The target is Bsl3606, a protein from Bradyrhizobium; the sequence used here may represent a single domain of it. Its binding site combines hydrophobic side chains from a strand, a helix and adjoining loops with exposed loop backbone and several charged residues.

Target sequence: MQNMARNRFEKVSEVQPDAITLLLKRDNDGASGSIVLPAAASRGRLTTDQISAQLPAQDAFRGAIRLANDVKLALVVCDPDGVWKSEWGDLYQPID

Starting design, an 85-residue minibinder: SRRERRYRRRARDTIDLLEEYGRRVEDPRNRRRIERAIRALRRARRTGSLTELQLFQLARQAARKALPNGSFFDVLRRLLKIFDD

Predicted complex (target, then binder):
């Protein structure tokens, strides 16, 4: 397994049409997330966005990384509840 | 040709993917769904009777019907890689 430099991920306020979006949330049972593959990223193979089941947040993060790497898109993170953990990498907001 | 080699590789990789996940399926009805898709993909690989988009959709639809949600999303991820590489 190859060691990688610390990853940085853009924080977004909503699902993006040109990236894999990790949707994180906090609910009564703890931190969870889902992964959104936008239809536009499928090169015409899919007509609708594909959304994973809700997963424990760490499983969702790992799955989102794998998907983004496999389809060669950026991973962006929608984290309104502050679920993000620093051991997953740096989460940044772009400056307007 | 380069296009024919790509087609045959993508079909083979798709077959291998469905075989991998099909071995995990316990429900015989769902296993038969995967097996039917594999047979159709092998036929298409031999004859060229399906387009690459049809190979993708055949595998996606079989996986959607036969696999639990987590496994389906994994298959979808790997199918996209096969047809984007």
């Amino acid at each position: 397994m190859q060691n990688m430099a610390r990853n940085r991920f853009e924080k977004v306020s909503e699902v993006q049409p040109d990236a894999i979006t990790l949707l994180l949330k906090r609910d009564n049972d703890g931190a969870s997330g889902s992964i959104v593959l936008p239809a536009a990223a499928s090169r015409g193979r899919l007509t609708t966005d594909q959304i994973s089941a809700q997963l424990p947040a760490q499983d969702a993060f790992r799955g989102a990384i794998r998907l983004a790497n496999d389809v060669k898109l950026a991973l962006v993170v929608c984290d309104p509840d502050g679920v993000w953990k620093s051991e997953w990498g740096d989460l940044y907001q772009p400056i307007d | 040709s380069r296009r024919e080699r790509r087609y045959r590789r993508r079909a083979r990789d798709t077959i291998d993917l469905l075989e991998e996940y099909g071995r995990r399926v316990e429900d015989p009805r769902n296993r038969r769904r995967i097996e039917r898709a594999i047979r159709a993909l092998r036929r298409a690989r031999r004859t060229g009777s399906l387009t690459e988009l049809q190979l993708f959709q055949l595998a996606r639809q079989a996986a959607r019907k036969a696999l639990p949600n987590g496994s389906f999303f994994d298959v979808l991820r790997r199918l996209l890689k096969i047809f984007d590489d």

All structures and binding outcomes here are computed predictions, not measurements.

In the starting model, binder helix 3 lies against target Arg45 and Leu46, while helix 4 supplies most of the remaining interface. Each candidate is made from, and compared with, the best design so far, termed the incumbent.

## Candidate 1: F73M

Binder Phe73, in helix 4, rests against target Ile35, Gln50, Ile51, Ser52 and Leu67. The F73M change seems to hurt predicted binding, and the starting design is retained. The variant cannot be placed reliably on the target, so its contacts are unknown. A flexible methionine probably fits this largely hydrophobic patch less well than a flat ring.

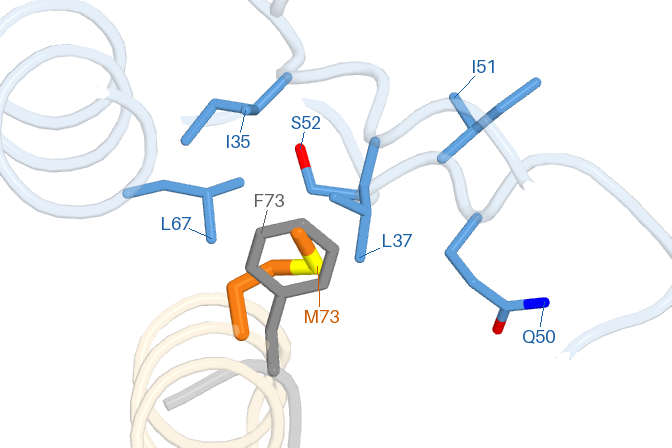
F73M, with the old side chain in gray, the new one in orange, and target residues including Ile35, Gln50 and Leu67 in blue. Only one of the repeated predictions is pictured each time, with dashes for its possible hydrogen bonds; the text goes by what most predictions agree on, which may be fewer bonds.

## Candidate 2: R64Q and G70L

Neither binder Arg64 (helix 3) nor Gly70 (helix 4) touches the target consistently. In the R64Q/G70L variant, the binder's predicted hold on the target is stronger, and both mutations are carried forward. Leu70 packs against target Leu55, while Gln64 only grazes target Gln50. Binder Asn69 gains a hydrogen bond to the backbone of target Ile51, and binder Lys81 loses its packing against target Asp70. The added hydrophobic contact is a plausible cause, but neither mutation is tested alone.

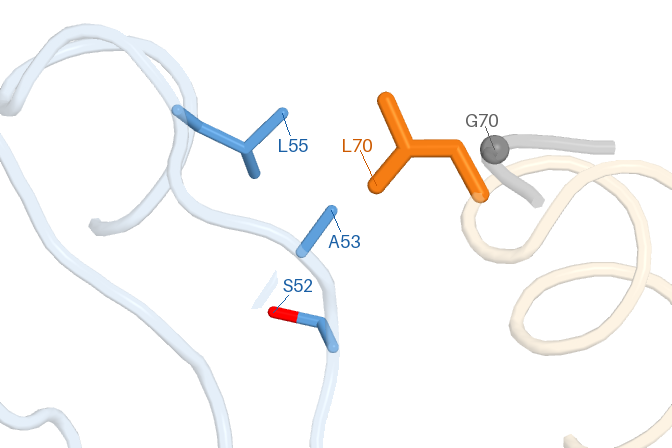
G70L beside target Ser52, Ala53 and Leu55.

## Candidate 3: R60Q

Binder Arg60, in helix 3, makes only glancing contact with target Leu46. Taken alone, R60Q may well give tighter binding than the incumbent, according to the prediction, and it is adopted. Gln60 settles against Leu46, suggesting that a shorter, uncharged side chain is easier to accommodate beside this hydrophobic target residue.

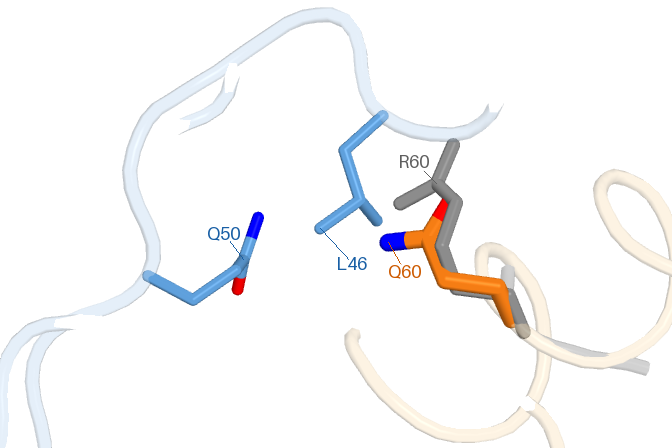
R60Q beside target Leu46 and Gln50.

## Candidate 4: P28R

Binder Pro28 lies in helix 2, away from the interface. P28R is informative because it leaves predicted binding about the same; the incumbent stays. Arg28 also makes no lasting contact with the target, which probably explains why so different a side chain matters so little.

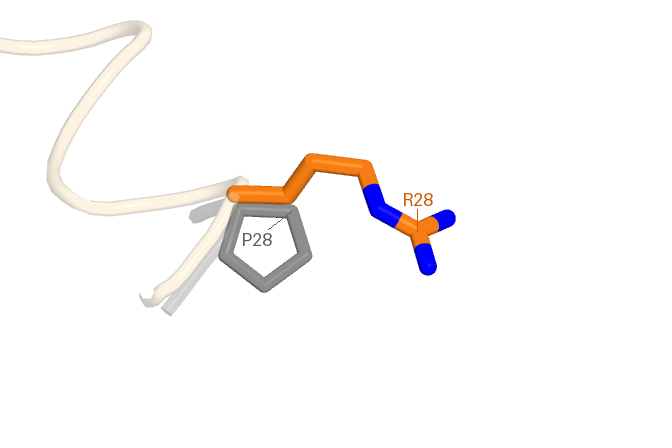
P28R, with no target residue near enough to be drawn.

## Candidate 5: L76R

Binder Leu76, in helix 4, contacts target Leu37, Leu46 and Gln50. The L76R substitution greatly reduces predicted affinity and is discarded. No dependable bound arrangement emerges. The likely difficulty is that a long, charged side chain replaces a compact one fitted against the target's leucines.

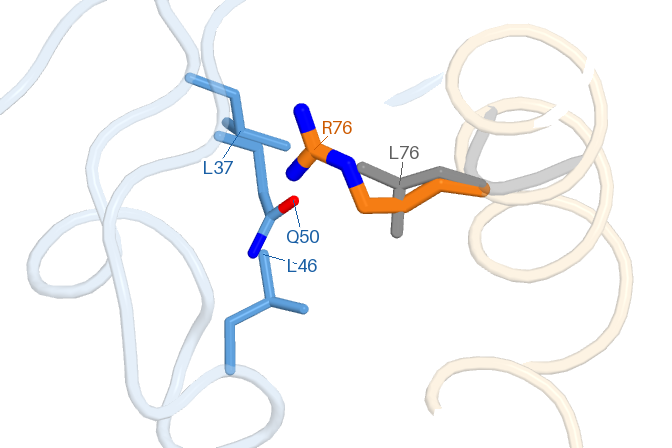
L76R laid onto the earlier design's pose, beside target Leu37, Leu46 and Gln50.

## Candidate 6: N69S

Binder Asn69, in helix 4, hydrogen-bonds to the target backbone at Ile51 and Ala53 and touches target Ser52 and Ala53. The complex with the N69S variant is predicted to be tighter, making this the new incumbent. Ser69 keeps only the bond and packing with target Ala53, while binder Leu70 trades contact with that alanine for target Asp59. The smaller polar residue may let this end of the helix seat better while staying anchored.

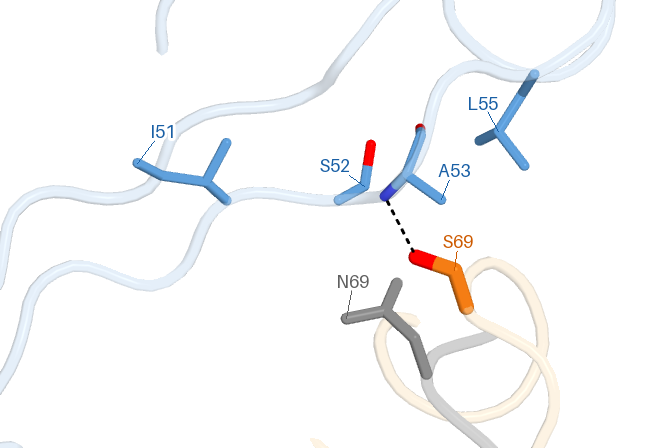
N69S beside target Ile51, Ser52, Ala53 and Leu55.

## Candidate 7: L76R

In the updated incumbent, binder Leu76 touches target Leu37 and Gln50. The L76R change seems to hurt predicted binding severely and is not kept. Again the variant has no reliable placement, suggesting that the mismatch between arginine and this patch persists whether binder position 69 holds asparagine or serine.

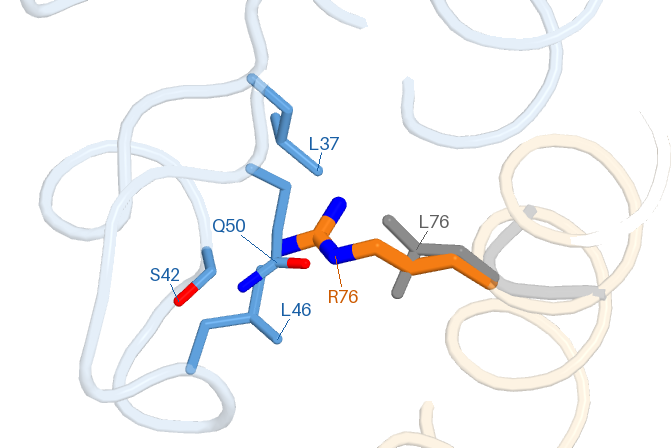
L76R superposed on the earlier design's pose, beside target Leu37, Ser42, Leu46 and Gln50.

## Candidate 8: S69A

Binder Ser69 touches target Ala53 and hydrogen-bonds to its backbone. In the S69A variant, the binder's modelled hold is far weaker, so serine stays. Ala69 preserves the packing but not the bond, and binder Leu70 loses contact with target Asp59. Because the mutation removes only a hydroxyl, that group is probably an important anchor.

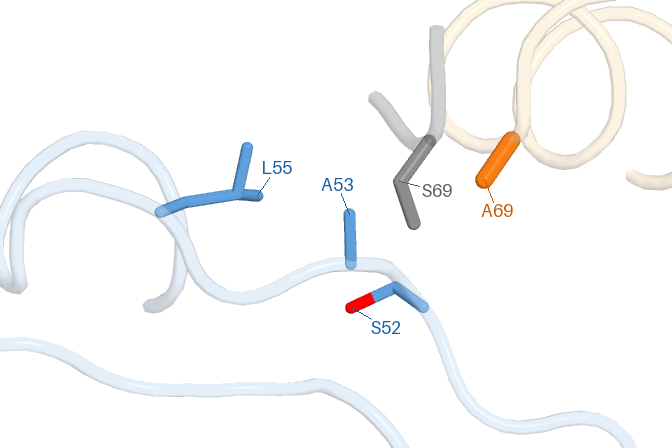
S69A beside target Ser52, Ala53 and Leu55.

## Candidate 9: R77Y

Binder Arg77, in helix 4, lies along target Arg66, Leu67 and Asp70, forming a salt bridge with the aspartate. On its own, R77Y is predicted to make binding much weaker than the incumbent's, and it is dropped. Tyr77 retains only packing against target Asp70. Binder Leu70, Phe73 and Leu80 lose contact with target Asp59, Ile35 and Val71, respectively, although binder Ser69 gains target Ser52 and binder Phe83 gains target Arg45. The missing charge pair and the disturbed packing probably both contribute.

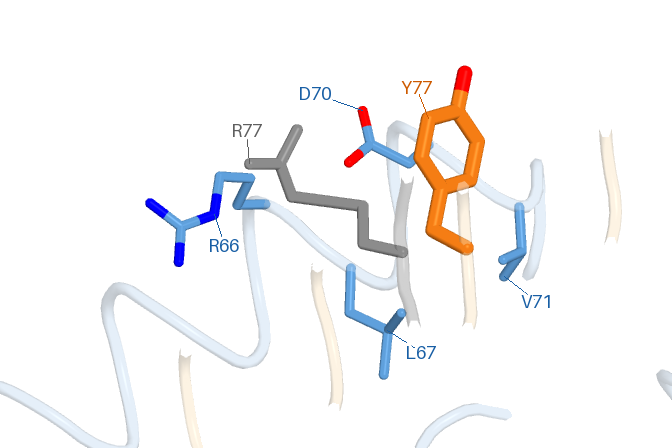
R77Y beside target Arg66, Leu67, Asp70 and Val71.

## Candidate 10: F73W

Binder Phe73 occupies the patch formed by target Ile35, Gln50, Ile51, Ser52 and Leu67. F73W merits attention because it sharply impairs predicted binding; the incumbent stands. Trp73 reaches the same residues, but binder Ser69 loses its bond and packing with target Ala53, and binder Leu76 leaves target Leu37. The larger ring may fit only by displacing its neighbours.

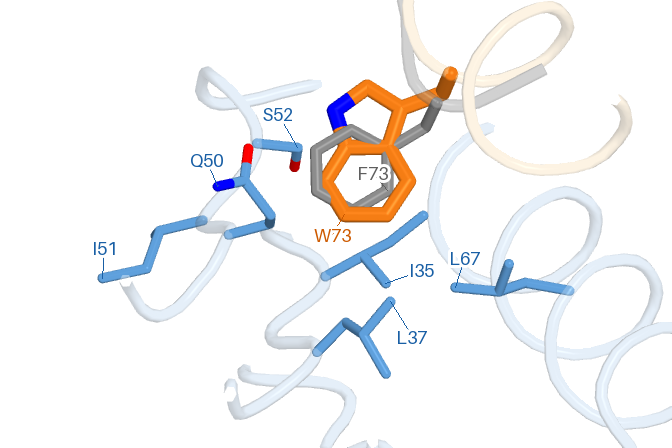
F73W among target Ile35, Leu37, Gln50, Ile51, Ser52 and Leu67.

## Candidate 11: S69D

Binder Ser69 sits against target Ala53, hydrogen-bonded to its backbone. The S69D substitution greatly lowers computed affinity and is set aside. Asp69 keeps both interactions, so the contacts do not explain the result. One possibility is the cost of stripping water from a carboxylate that gains no charged partner.

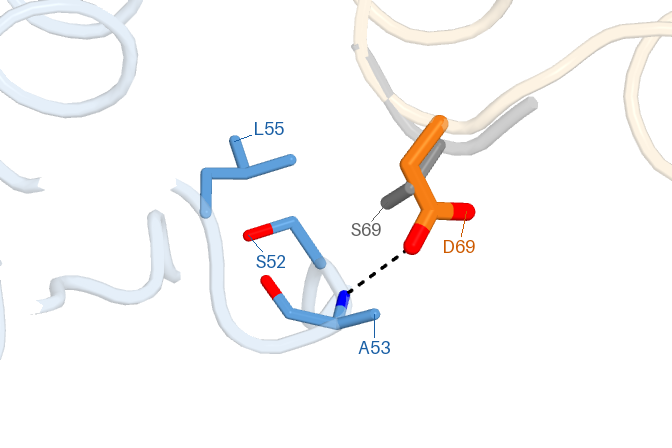
S69D beside target Ser52, Ala53 and Leu55.

## Candidate 12: F72Y

Binder Phe72, in helix 4, leans on target Gln50. The F72Y complex is predicted to be tighter than the incumbent's, and the mutation is carried forward. Tyr72 preserves the packing and adds a hydrogen bond to the same glutamine. The gain probably comes from placing a hydroxyl within reach of a polar partner without giving up the ring.

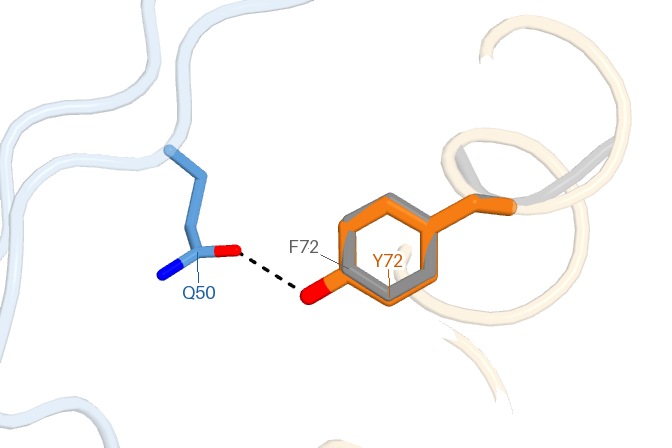
F72Y beside target Gln50.

## Candidate 13: F73N

Binder Phe73 still bridges target Ile35, Leu67 and the loop from Gln50 to Ser52. The F73N change seems to hurt predicted binding badly and is rejected. Asn73 merely brushes target Ser52, binder Ser69 detaches from target Ala53, and binder Leu70 loses target Asp59. A small polar amide presumably leaves the hydrophobic patch unfilled and the nearby contacts unsupported.

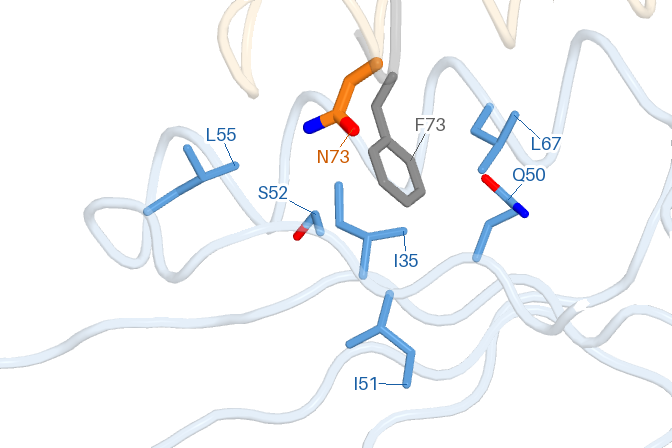
F73N among target residues including Ile35, Ser52 and Leu67.

## Candidate 14: F56Y and F73Y

Binder Phe56, in helix 3, contacts target Arg45 and Leu46, while binder Phe73 fills the patch around target Ile35 and Leu67. In the F56Y/F73Y variant, the predicted hold on the target is far weaker, and neither mutation is kept. The model finds no trustworthy bound position. Either added hydroxyl might be crowded or buried without a partner, but their effects cannot be separated.

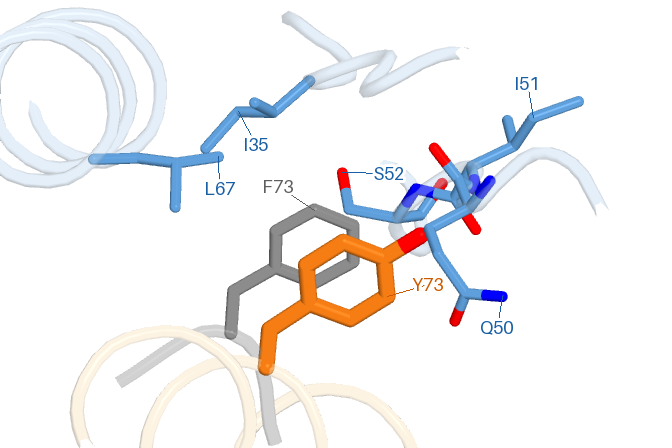
F73Y among target Ile35, Gln50, Ile51, Ser52 and Leu67.

## Candidate 15: D74R

Binder Asp74, in helix 4, has no persistent contact with the target. By itself, D74R is expected to give much weaker binding than the incumbent, which is retained. Arg74 likewise finds no steady partner. Binder Leu70, Leu76 and Leu80 lose packing with target Asp59, Leu46 and Arg45, respectively, while binder Asp84 gains a salt bridge to target Lys72. Direct contacts at position 74 offer no explanation, though reversing the charge near target Arg66 may introduce repulsion.

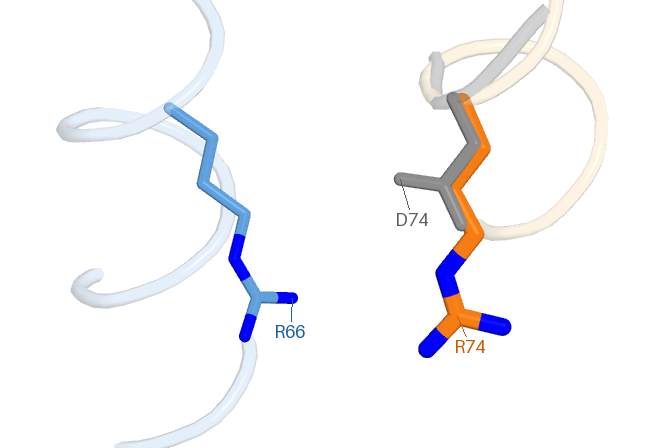
D74R near target Arg66.

## Candidate 16: L76M

Binder Leu76 now rests on target Leu46 and Gln50. L76M is notable because it strongly impairs predicted binding; leucine stays. Met76 touches target Leu37 and Leu46 but not Gln50, against which binder Tyr72 also stops packing. Binder Leu80 gives up its backbone hydrogen bond and packing with target Arg45 for contacts with target Leu37 and Ser42. Leucine's branched shape therefore appears to matter as well as its hydrophobicity.

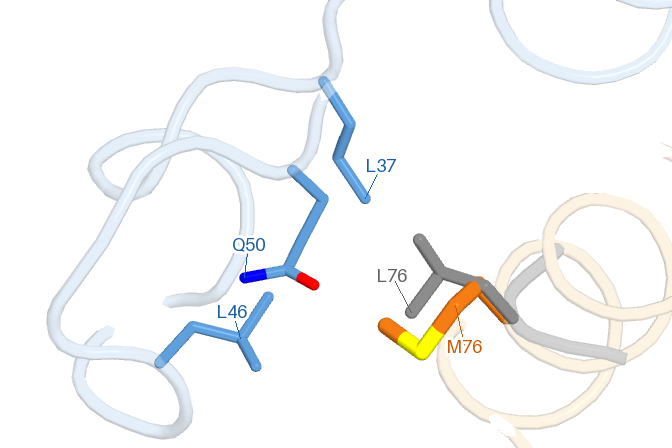
L76M beside target Leu37, Leu46 and Gln50.

## Candidate 17: F73W

Binder Phe73, now next to Tyr72, contacts target Ile35, Gln50, Ile51, Ser52 and Leu67. The F73W complex is predicted to be less tight than the incumbent's, and the mutation is not adopted. Trp73 keeps those contacts, but binder Ser69 again separates from target Ala53, and binder Leu70 loses target Asp59. The recurrence supports the inference that extra bulk here dislodges the serine anchor.

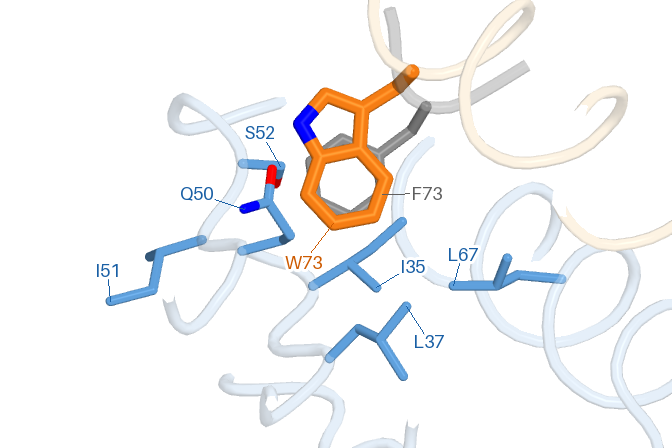
F73W among target residues including Ile35, Gln50, Ser52 and Leu67.

## Candidate 18: D74M and R77K

Binder Asp74 lacks a steady target partner, whereas binder Arg77 packs along target Arg66 and Leu67 and pairs with target Asp70. Together, D74M and R77K greatly reduce predicted affinity, and both are discarded. Met74 touches target Arg66. Lys77 keeps the salt bridge and stays near that arginine's like charge, but no longer packs against it. Binder Leu70, Tyr72 and Leu80 lose packing with target Asp59, Gln50 and Arg45, respectively, and Leu80 gains target Ser42. Losing either the negative charge or arginine's broad tip could be responsible; the pair does not distinguish them.

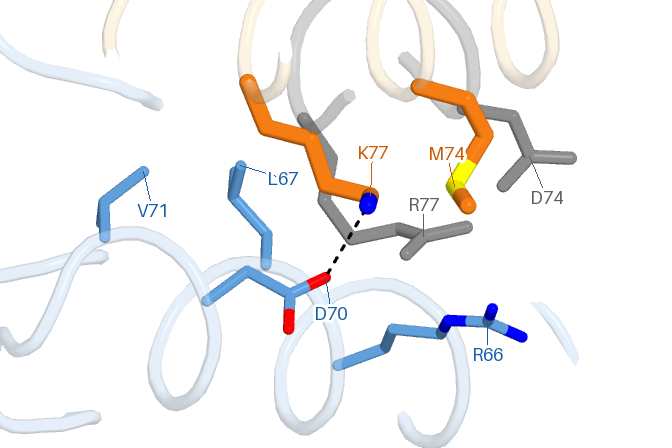
R77K and D74M beside target Arg66, Leu67, Asp70 and Val71.

## The final design and the target's preferences

The best design is candidate 12, which carries R60Q, R64Q, N69S, G70L and F72Y. It is predicted to bind far better than the starting design, with a confidently modelled interface.

Final sequence: SRRERRYRRRARDTIDLLEEYGRRVEDPRNRRRIERAIRALRRARRTGSLTELQLFQLAQQAAQKALPSLSYFDVLRRLLKIFDD

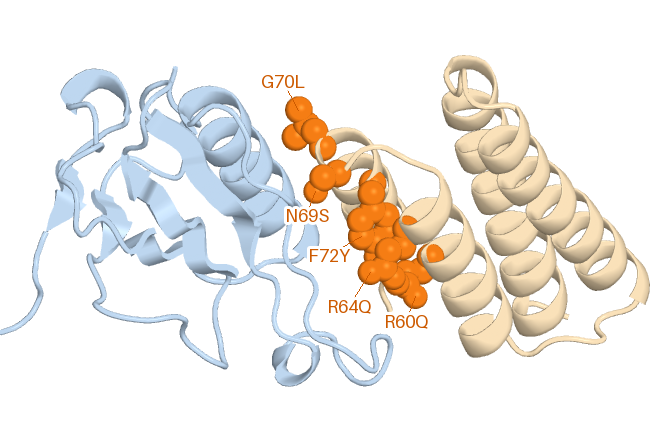
The final complex, with the target in pale blue, the binder in pale orange, and side chains that differ from the start as orange spheres.

The predictions favor an interface built on binder helix 4, with a closely fitted hydrophobic centre: phenylalanine at 73 against target Ile35, Leu67 and the Gln50 to Ser52 loop, and leucine at 76 against target Leu46 and Gln50. Around this centre they favor a small, neutral hydrogen-bonding residue, serine, at 69 for the backbone of target Ala53, tyrosine at 72 for target Gln50, and arginine at 77 for target Asp70. Leucine at 70 extends the packing to target Leu55, although its benefit is seen only together with R64Q. On helix 3, glutamine is preferred to arginine at 60, beside target Leu46.

Binder Leu53, Phe56, Gln57, Leu80 and Phe83 gather around target Arg45, while binder Lys81 and Asp84 form salt bridges with target Asp70 and Arg43, respectively. None of these binder residues is varied alone, so their importance is inferred from structure.

The predictions disfavor larger, more flexible or polar replacements at binder position 73, arginine or methionine at 76, alanine or aspartate at 69, tyrosine at 77, and charge reversal at 74. Overall, they favor preserving the central side chains and refining the contacts around them.